The starting design is a 91-residue minibinder that lays its first two helices against 8-oxo-dGTP diphosphatase from Desulfuromonadales. The structures and binding effects described here are all computed predictions, not measurements.

Target: MACSNKPKREHLMQPLIVTAALLRKRNQVLITQRPADKPHGGMWELPGGKLDGNESPQQALQRELREELGIEVAVEAVFDVVYHRYDWGAVLILVYECRWLGGKLQHLEVDDHRWIYPQDHSRYDILPADRPLFEQLSISPECSGSITGG

Starting binder: MLSLKEIIEGLAELLTKFGEEDPEFSKKMKKLIALLIKAYESAKDSDDKIKVIKKRLEEAGFGKVKKEVVKILRKNPKMRKYAELIKKINQ

Predicted structure:
Amino acid sequence: MACSNKPKREHLMQPLIVTAALLRKRNQVLITQRPADKPHGGMWELPGGKLDGNESPQQALQRELREELGIEVAVEAVFDVVYHRYDWGAVLILVYECRWLGGKLQHLEVDDHRWIYPQDHSRYDILPADRPLFEQLSISPECSGSITGG
Amino acid sequence: MLSLKEIIEGLAELLTKFGEEDPEFSKKMKKLIALLIKAYESAKDSDDKIKVIKKRLEEAGFGKVKKEVVKILRKNPKMRKYAELIKKINQ
Repeated sequence: MACSNKPKREHLMQPLIVTAALLRKRNQVLITQRPADKPHGGMWELPGGKLDGNESPQQALQRELREELGIEVAVEAVFDVVYHRYDWGAVLILVYECRWLGGKLQHLEVDDHRWIYPQDHSRYDILPADRPLFEQLSISPECSGSITGG
Repeated sequence: MLSLKEIIEGLAELLTKFGEEDPEFSKKMKKLIALLIKAYESAKDSDDKIKVIKKRLEEAGFGKVKKEVVKILRKNPKMRKYAELIKKINQ
């Protein structure tokens, strides 16, 4: 049922706003594989999803990690804001540092997961929108040259 | 006062329009968005959310980043009309 008949701002594109979790285990970061039957299926990304209703980004991220992985996280500081344009539209990703609180990781709405060192990101078919983040993490003091560890 | 979602959506539209061609603008806008998110979240459980948000933004240097963004917008005739919209954030 189509309910929207409002005038639109035809000359402005509104990007999709999504949240993403930077969940660390030592120097590794969690990535998840998109279900094969979804857009970009089989590609890898930081877990997360779109804001729903009037949720804060933090609330949305906690909900998405429960739904996708069955885990509880504390959502901490904003790590980065990532902008990317796909052929179908633009995405703005709000990336949060997260801390694991509980639950057993399950593949509820994802096909698989990996804990990876950021410098190994090229071994995975990571979504274009997420790639700049991993390039950035690869050169950070924690990950650059692997001498400081995490 | 606009909701955080409405503010972010407006800033994201400007990134869509100008961000690829002006990397400095893109960098400063991402910083501005990050500061807003942090301030709004820090005020989530407060009795006077607006007052806390303004205080947190002031402490985080939001005004300086906002001035830098406004300055970039004013330099380019195509972007100049958006400078006042950005300036009004947190007023």

On helix 1 of the binder, E9, A12, T16 and K17 follow the target loop from L12 to P15. Binder L4 rests on target P57 and L15 on Y83, while T16 and E20 reach target R85 through a backbone hydrogen bond and a salt bridge, respectively. On helix 2, K30, I33 and I37 cover a hydrophobic patch formed by target V78, V81, L94 and Y96, and E41 hydrogen-bonds to target Q58.

Each trial modifies the template, meaning the best design so far.

## Trial 1: A12→I

With A12→I, the template is predicted to remain the better binder. The alanine on helix 1 sits against target P15, and the isoleucine variant has no reliable placement on the target. A branched side chain may be too bulky where the helix runs so close to the loop.

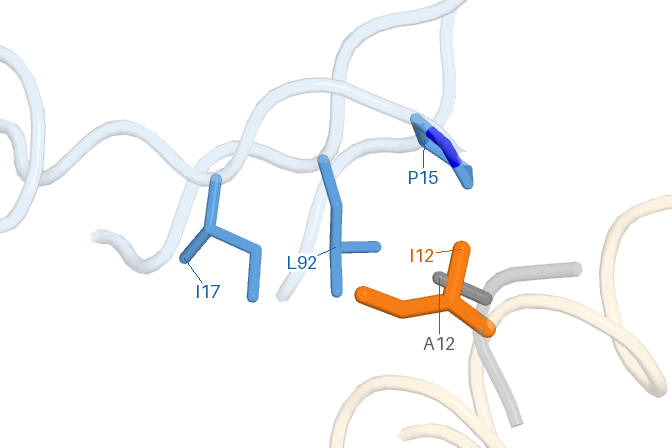
A12→I beside target P15, I17 and L92, with the old side chain gray, the new one orange and target residues blue. The close-ups each come from a single predicted structure, whose polar contacts are dashed; the text counts only contacts that most of the models share.

## Trial 2: K44→Y

K44→Y weakens predicted affinity. The lysine on helix 2 only grazes target S56 and Q59, yet the tyrosine version fails to settle into a dependable pose. Such light contact explains little, though a stiff aromatic ring may be a poor match for these polar neighbors.

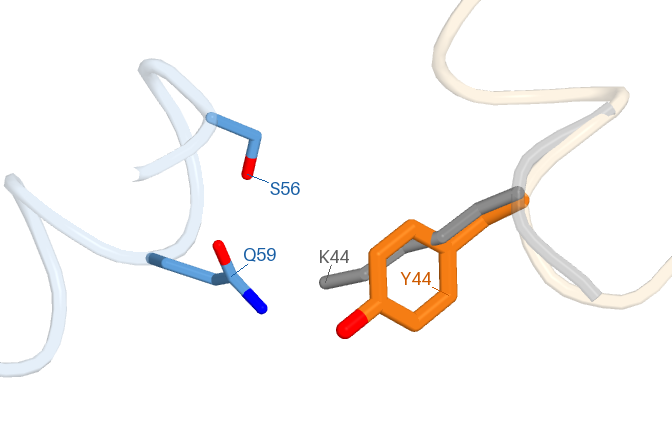
K44→Y near target S56 and Q59, with the variant laid onto the template's pose.

## Trial 3: I37→R

Given I37→R, the binder is predicted to bind worse. The isoleucine on helix 2 nestles against target V78, L94 and Y96, and with arginine the binding mode becomes uncertain. The probable cost is putting a long, charged side chain on a surface that mostly offers hydrocarbon.

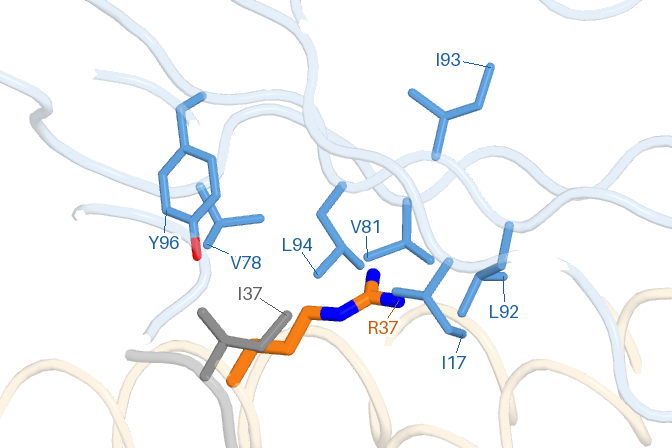
I37→R among target V78, V81, L94 and Y96, with the variant superimposed on the template's pose.

## Trial 4: I8→L

With I8→L, the variant is predicted to outperform the template. Isoleucine on helix 1 only brushes target I17 and L92, whereas leucine sits properly against I17. Elsewhere, binder A12 and I33 pick up target L92, and K38 picks up V78.

Leucine is the same size but branches one carbon farther from the backbone, which may let both helices seat more snugly. L8 is carried forward.

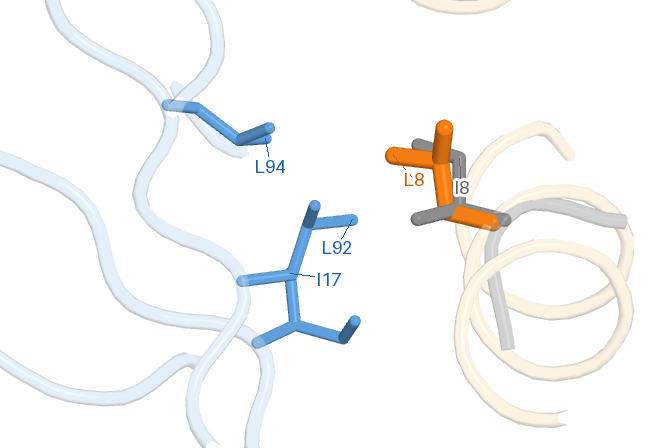
I8→L beside target I17, L92 and L94.

## Trial 5: E9→Y

E9→Y sharply weakens predicted affinity. In the current template, this helix 1 glutamate leans on target I17, and the tyrosine variant has no trustworthy pose. An aromatic ring might seem a natural partner for isoleucine, but a hydrophobic neighbor does not guarantee that a ring will fit.

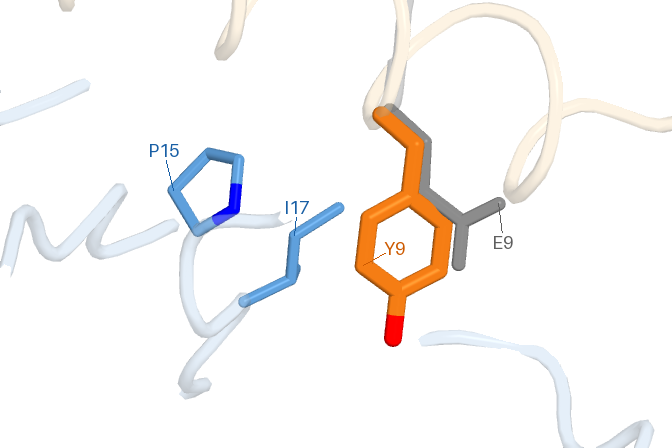
E9→Y next to target P15 and I17.

## Trial 6: K38→I

With K38→I, the binder is expected to bind much worse. The helix 2 lysine lies against target V78, and the isoleucine variant cannot be placed with confidence. Lysine can offer its flexible carbon chain to a valine while keeping its charge in water, and a short, branched residue may be unable to make the same reach.

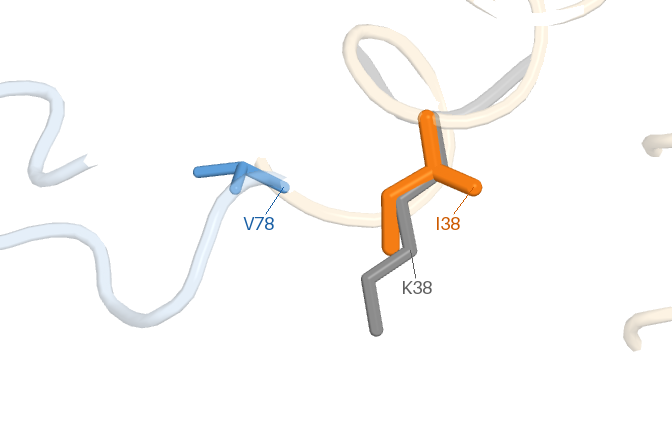
K38→I beside target V78, with the variant overlaid on the template's pose.

## Trial 7: E9→N

E9→N leaves the template as the far better binder in the prediction. The glutamate's contact with target I17 again gives way to an ill-defined complex. Since small, polar asparagine fails as tyrosine does, bulk alone is an unlikely explanation. Glutamate's length, its charge or its comfort in a helix could each matter.

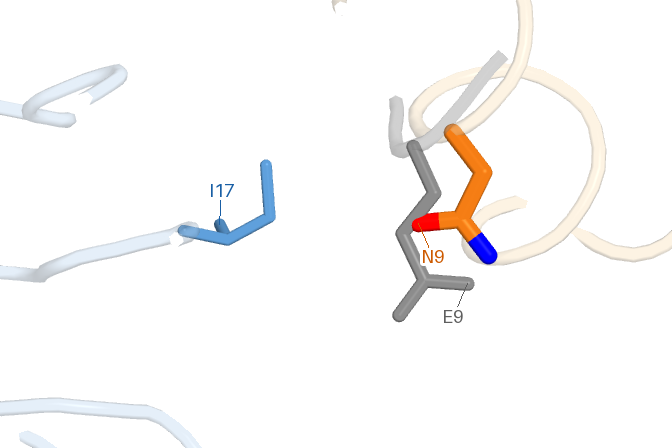
E9→N near target I17, with the variant laid onto the template's pose.

## Trial 8: E13→N

E13→N improves predicted affinity. This helix 1 position rests on target P15 both before and after the swap, and the only other change is that binder K44 loses a hydrogen bond to target Q58. The contacts do not account for the gain, although a shorter, neutral side chain may sit more easily against the loop. N13 joins L8 in the template.

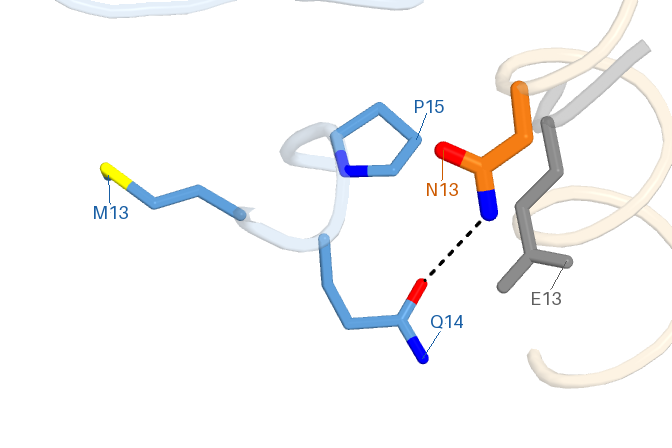
E13→N alongside target M13, Q14 and P15.

## Trial 9: E9→K + K30→Q

Given E9→K + K30→Q, the binder is predicted to bind far worse. In the template, E9 meets target I17, while K30 on helix 2 only skims target V81 and Y83. The double variant finds no convincing pose. Charge reversal at position 9 is a natural suspect after the earlier swaps there, but this trial cannot separate the two changes.

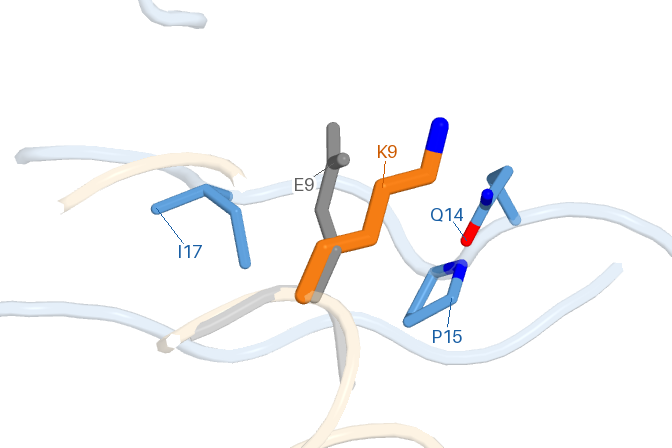
The E9→K swap near target Q14, P15 and I17, with the variant superimposed on the template's pose.

## Trial 10: K5→Q

With K5→Q, the template is expected to stay well ahead as a binder. Lysine, near the start of helix 1, lies against target L51. Glutamine gives up that contact and only grazes target I17, and the binder shifts position. Lysine's longer carbon chain may help hold this end of the helix in place, though its charge could contribute too.

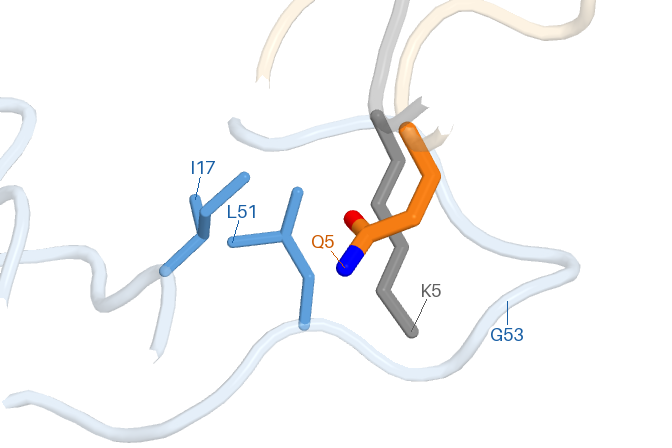
K5→Q near target I17, L51 and G53.

## Trial 11: E9→R + I33→L

E9→R + I33→L greatly weakens predicted affinity. Beforehand, E9 touches target I17 and I33 on helix 2 lies across target V81 and L92. Afterward, there is no reliable pose to inspect. The loss fits the sensitivity of position 9, so it says little about whether leucine alone would work at 33.

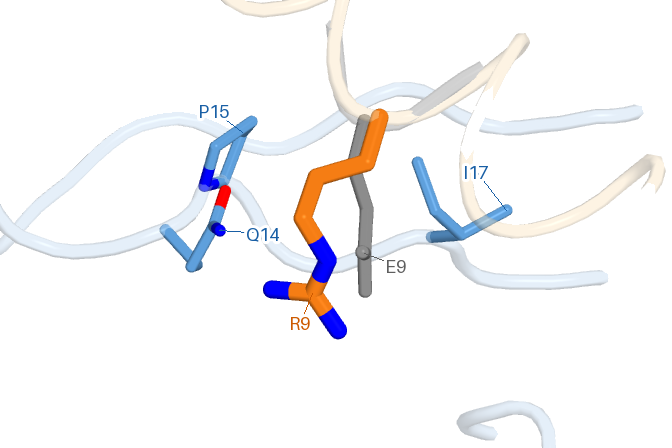
The E9→R swap near target Q14, P15 and I17, with the variant overlaid on the template's pose.

## Trial 12: T16→Y

With T16→Y, the binder is expected to bind worse. The helix 1 threonine makes backbone hydrogen bonds with target Y83 and R85, bonds additionally to Y83 and rests against R85. Tyrosine keeps the backbone bond to R85 and spreads over target P15, R85 and A90, but loses the bonding to Y83. The extra surface apparently does not repay the loss of a small, well-placed polar group.

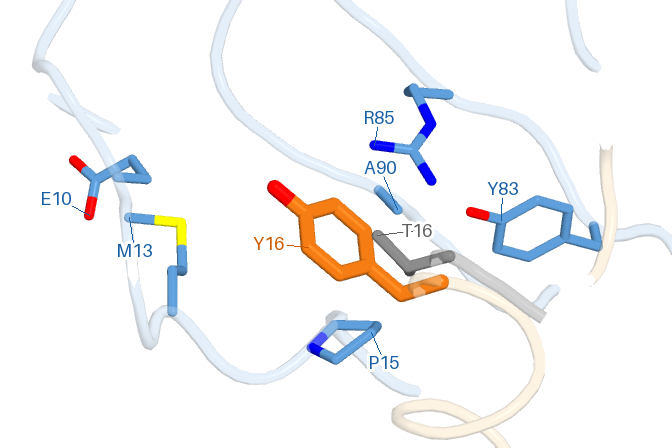
T16→Y among target P15, Y83, R85 and A90.

## Trial 13: L8→E + E9→L

L8→E + E9→L leaves the template as much the stronger binder in the prediction. L8 now contacts target I17 and L92, with E9 also on I17, and exchanging them leaves the pose unresolved. The composition is unchanged, but a charge replaces a hydrophobic contact and position 9 loses its glutamate. Either could be responsible.

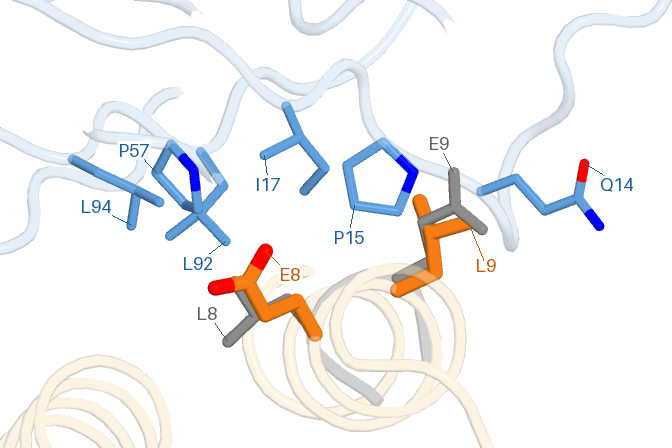
L8→E + E9→L near target P15, I17, L92 and L94.

## Trial 14: E41→M

E41→M lowers predicted affinity by a wide margin. The glutamate on helix 2 lies against target Q58, and the methionine variant has no dependable placement. Methionine has comparable reach but no charge and little capacity for hydrogen bonding, which suggests that this spot needs a polar tip.

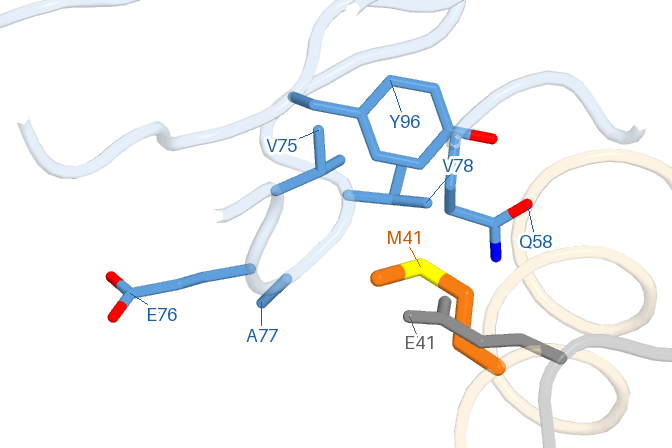
E41→M near target Q58, V78 and Y96.

## Trial 15: A12→L

Given A12→L, the binder is predicted to bind much worse. Alanine touches target P15 and L92, and leucine keeps those while adding I17, Y83, A90 and V91. Meanwhile, binder T16 gains contact with target A90 but loses a hydrogen bond to Y83.

Together with the isoleucine result, this points to a tight space. A larger residue touches more of the target but probably disturbs the fit of its neighbors.

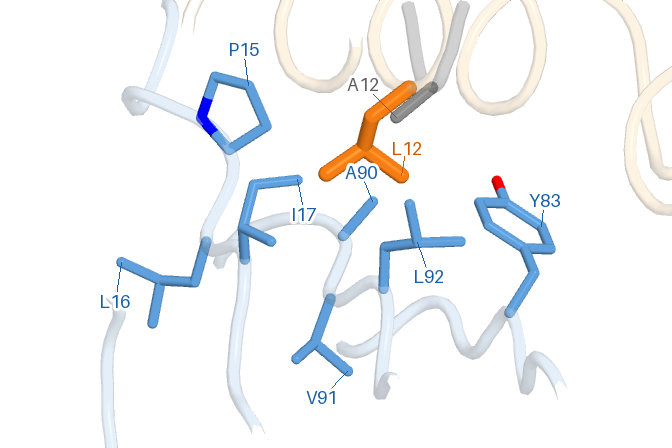
A12→L surrounded by target P15, I17, Y83, A90, V91 and L92.

## Trial 16: K30→Q

With K30→Q, the variant roughly matches the template in predicted binding. Lysine only skims target V81 and Y83, while glutamine lies against V82 and Y83 and hydrogen-bonds to the Y83 backbone. The binder shifts, bringing its E20 onto target R85 and A34 onto V81, but pulling L8 off target I17 and L92 and E9 off I17.

The gains and losses seem to cancel, and the template keeps K30. This also makes E9→K the likelier cause of the drop in trial 9.

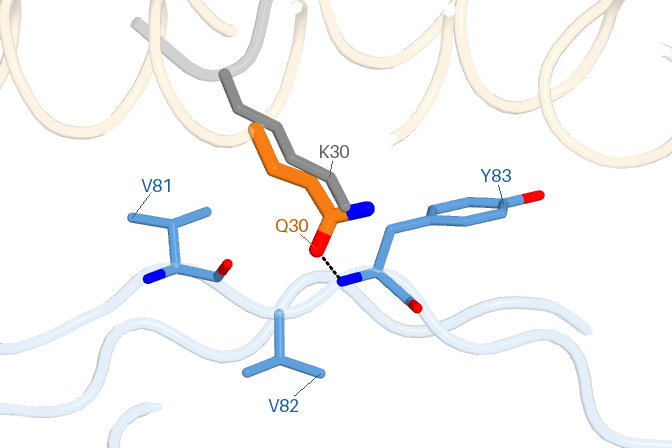
K30→Q beside target V81, V82 and Y83.

## Trial 17: E84→D

E84→D leaves predicted affinity about where it is. This position is on the binder's helix 5, and neither residue makes lasting contact with the target. Shortening an acidic side chain away from the interface plausibly changes little, and the template keeps E84.

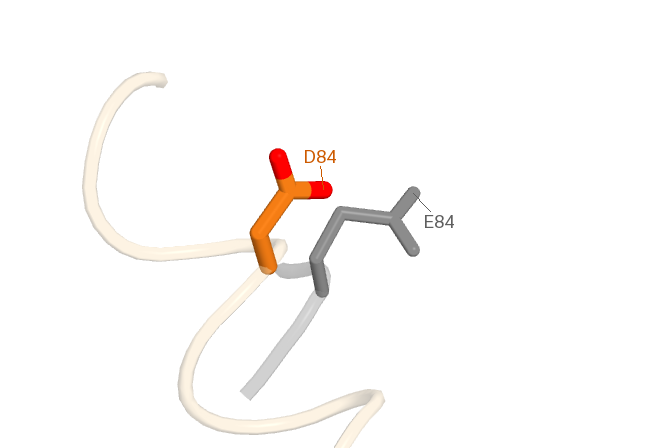
E84→D, with no target residue close enough to be drawn.

## Trial 18: I37→V + K44→E

With I37→V + K44→E, the binder is expected to bind better. In the template, I37 rests on target L94 and K44 has no persistent partner. Valine touches both L94 and Y96, while glutamate hydrogen-bonds to target S56 and Q59.

A smaller hydrophobic residue may let helix 2 settle closer, and a carboxylate suits serine and glutamine hydrogen-bond donors. Neither swap is tested alone, so the credit belongs to the pair, and both are kept.

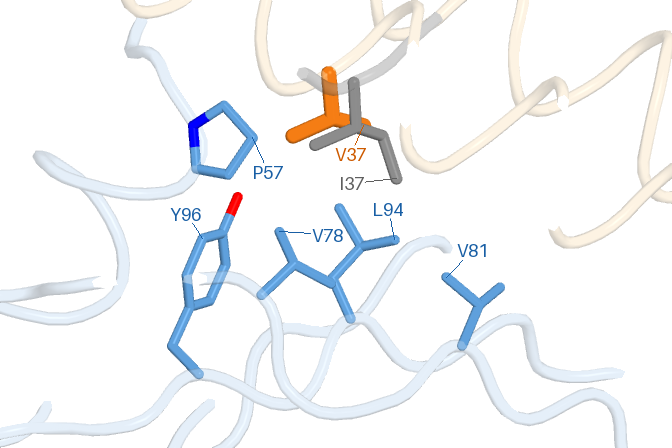
The I37→V swap among target V78, V81, L94 and Y96.

## The best design and what the target wants

The best design carries I8→L + E13→N + I37→V + K44→E. It is predicted to bind far better than the starting design, with a confidently modelled interface.

Final binder: MLSLKEILEGLANLLTKFGEEDPEFSKKMKKLIALLVKAYESAEDSDDKIKVIKKRLEEAGFGKVKKEVVKILRKNPKMRKYAELIKKINQ

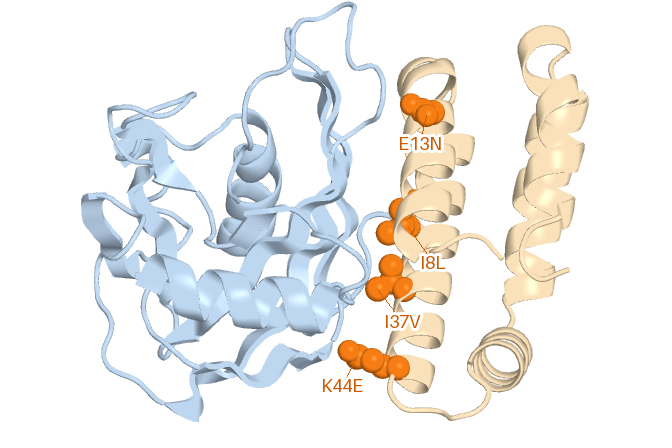
The final complex, with the target pale blue, the binder pale orange and side chains that differ from the start shown as orange spheres.

The predictions favor a hydrophobic center built from closely fitting aliphatic side chains. On helix 1, that means L8 against target I17 and L92, and a small A12 against P15 and L92. On helix 2, I33 covers target V81 and L92, and V37 covers L94 and Y96. Binder L4, L15 and A34 add contacts with target P57, Y83 and I147, though those positions go untested.

Around that center, the predictions favor polar residues with the right reach. Long, charged K5 and E9 lie against target L51 and I17, respectively, neutral N13 sits by P15, and T16 hydrogen-bonds with Y83 and R85. Acidic E41 and E44 bond to target Y96 and to S56 and Q59. Position 38 prefers lysine to isoleucine, while 30 accepts lysine or glutamine.

The changes to avoid, by these predictions, are bulk at binder positions 12 and 16, arginine at 37, tyrosine at 44, glutamine at 5 and hydrophobic replacements at 38 or 41. Above all, they favor keeping E9, since every variant that replaces it is expected to bind far worse.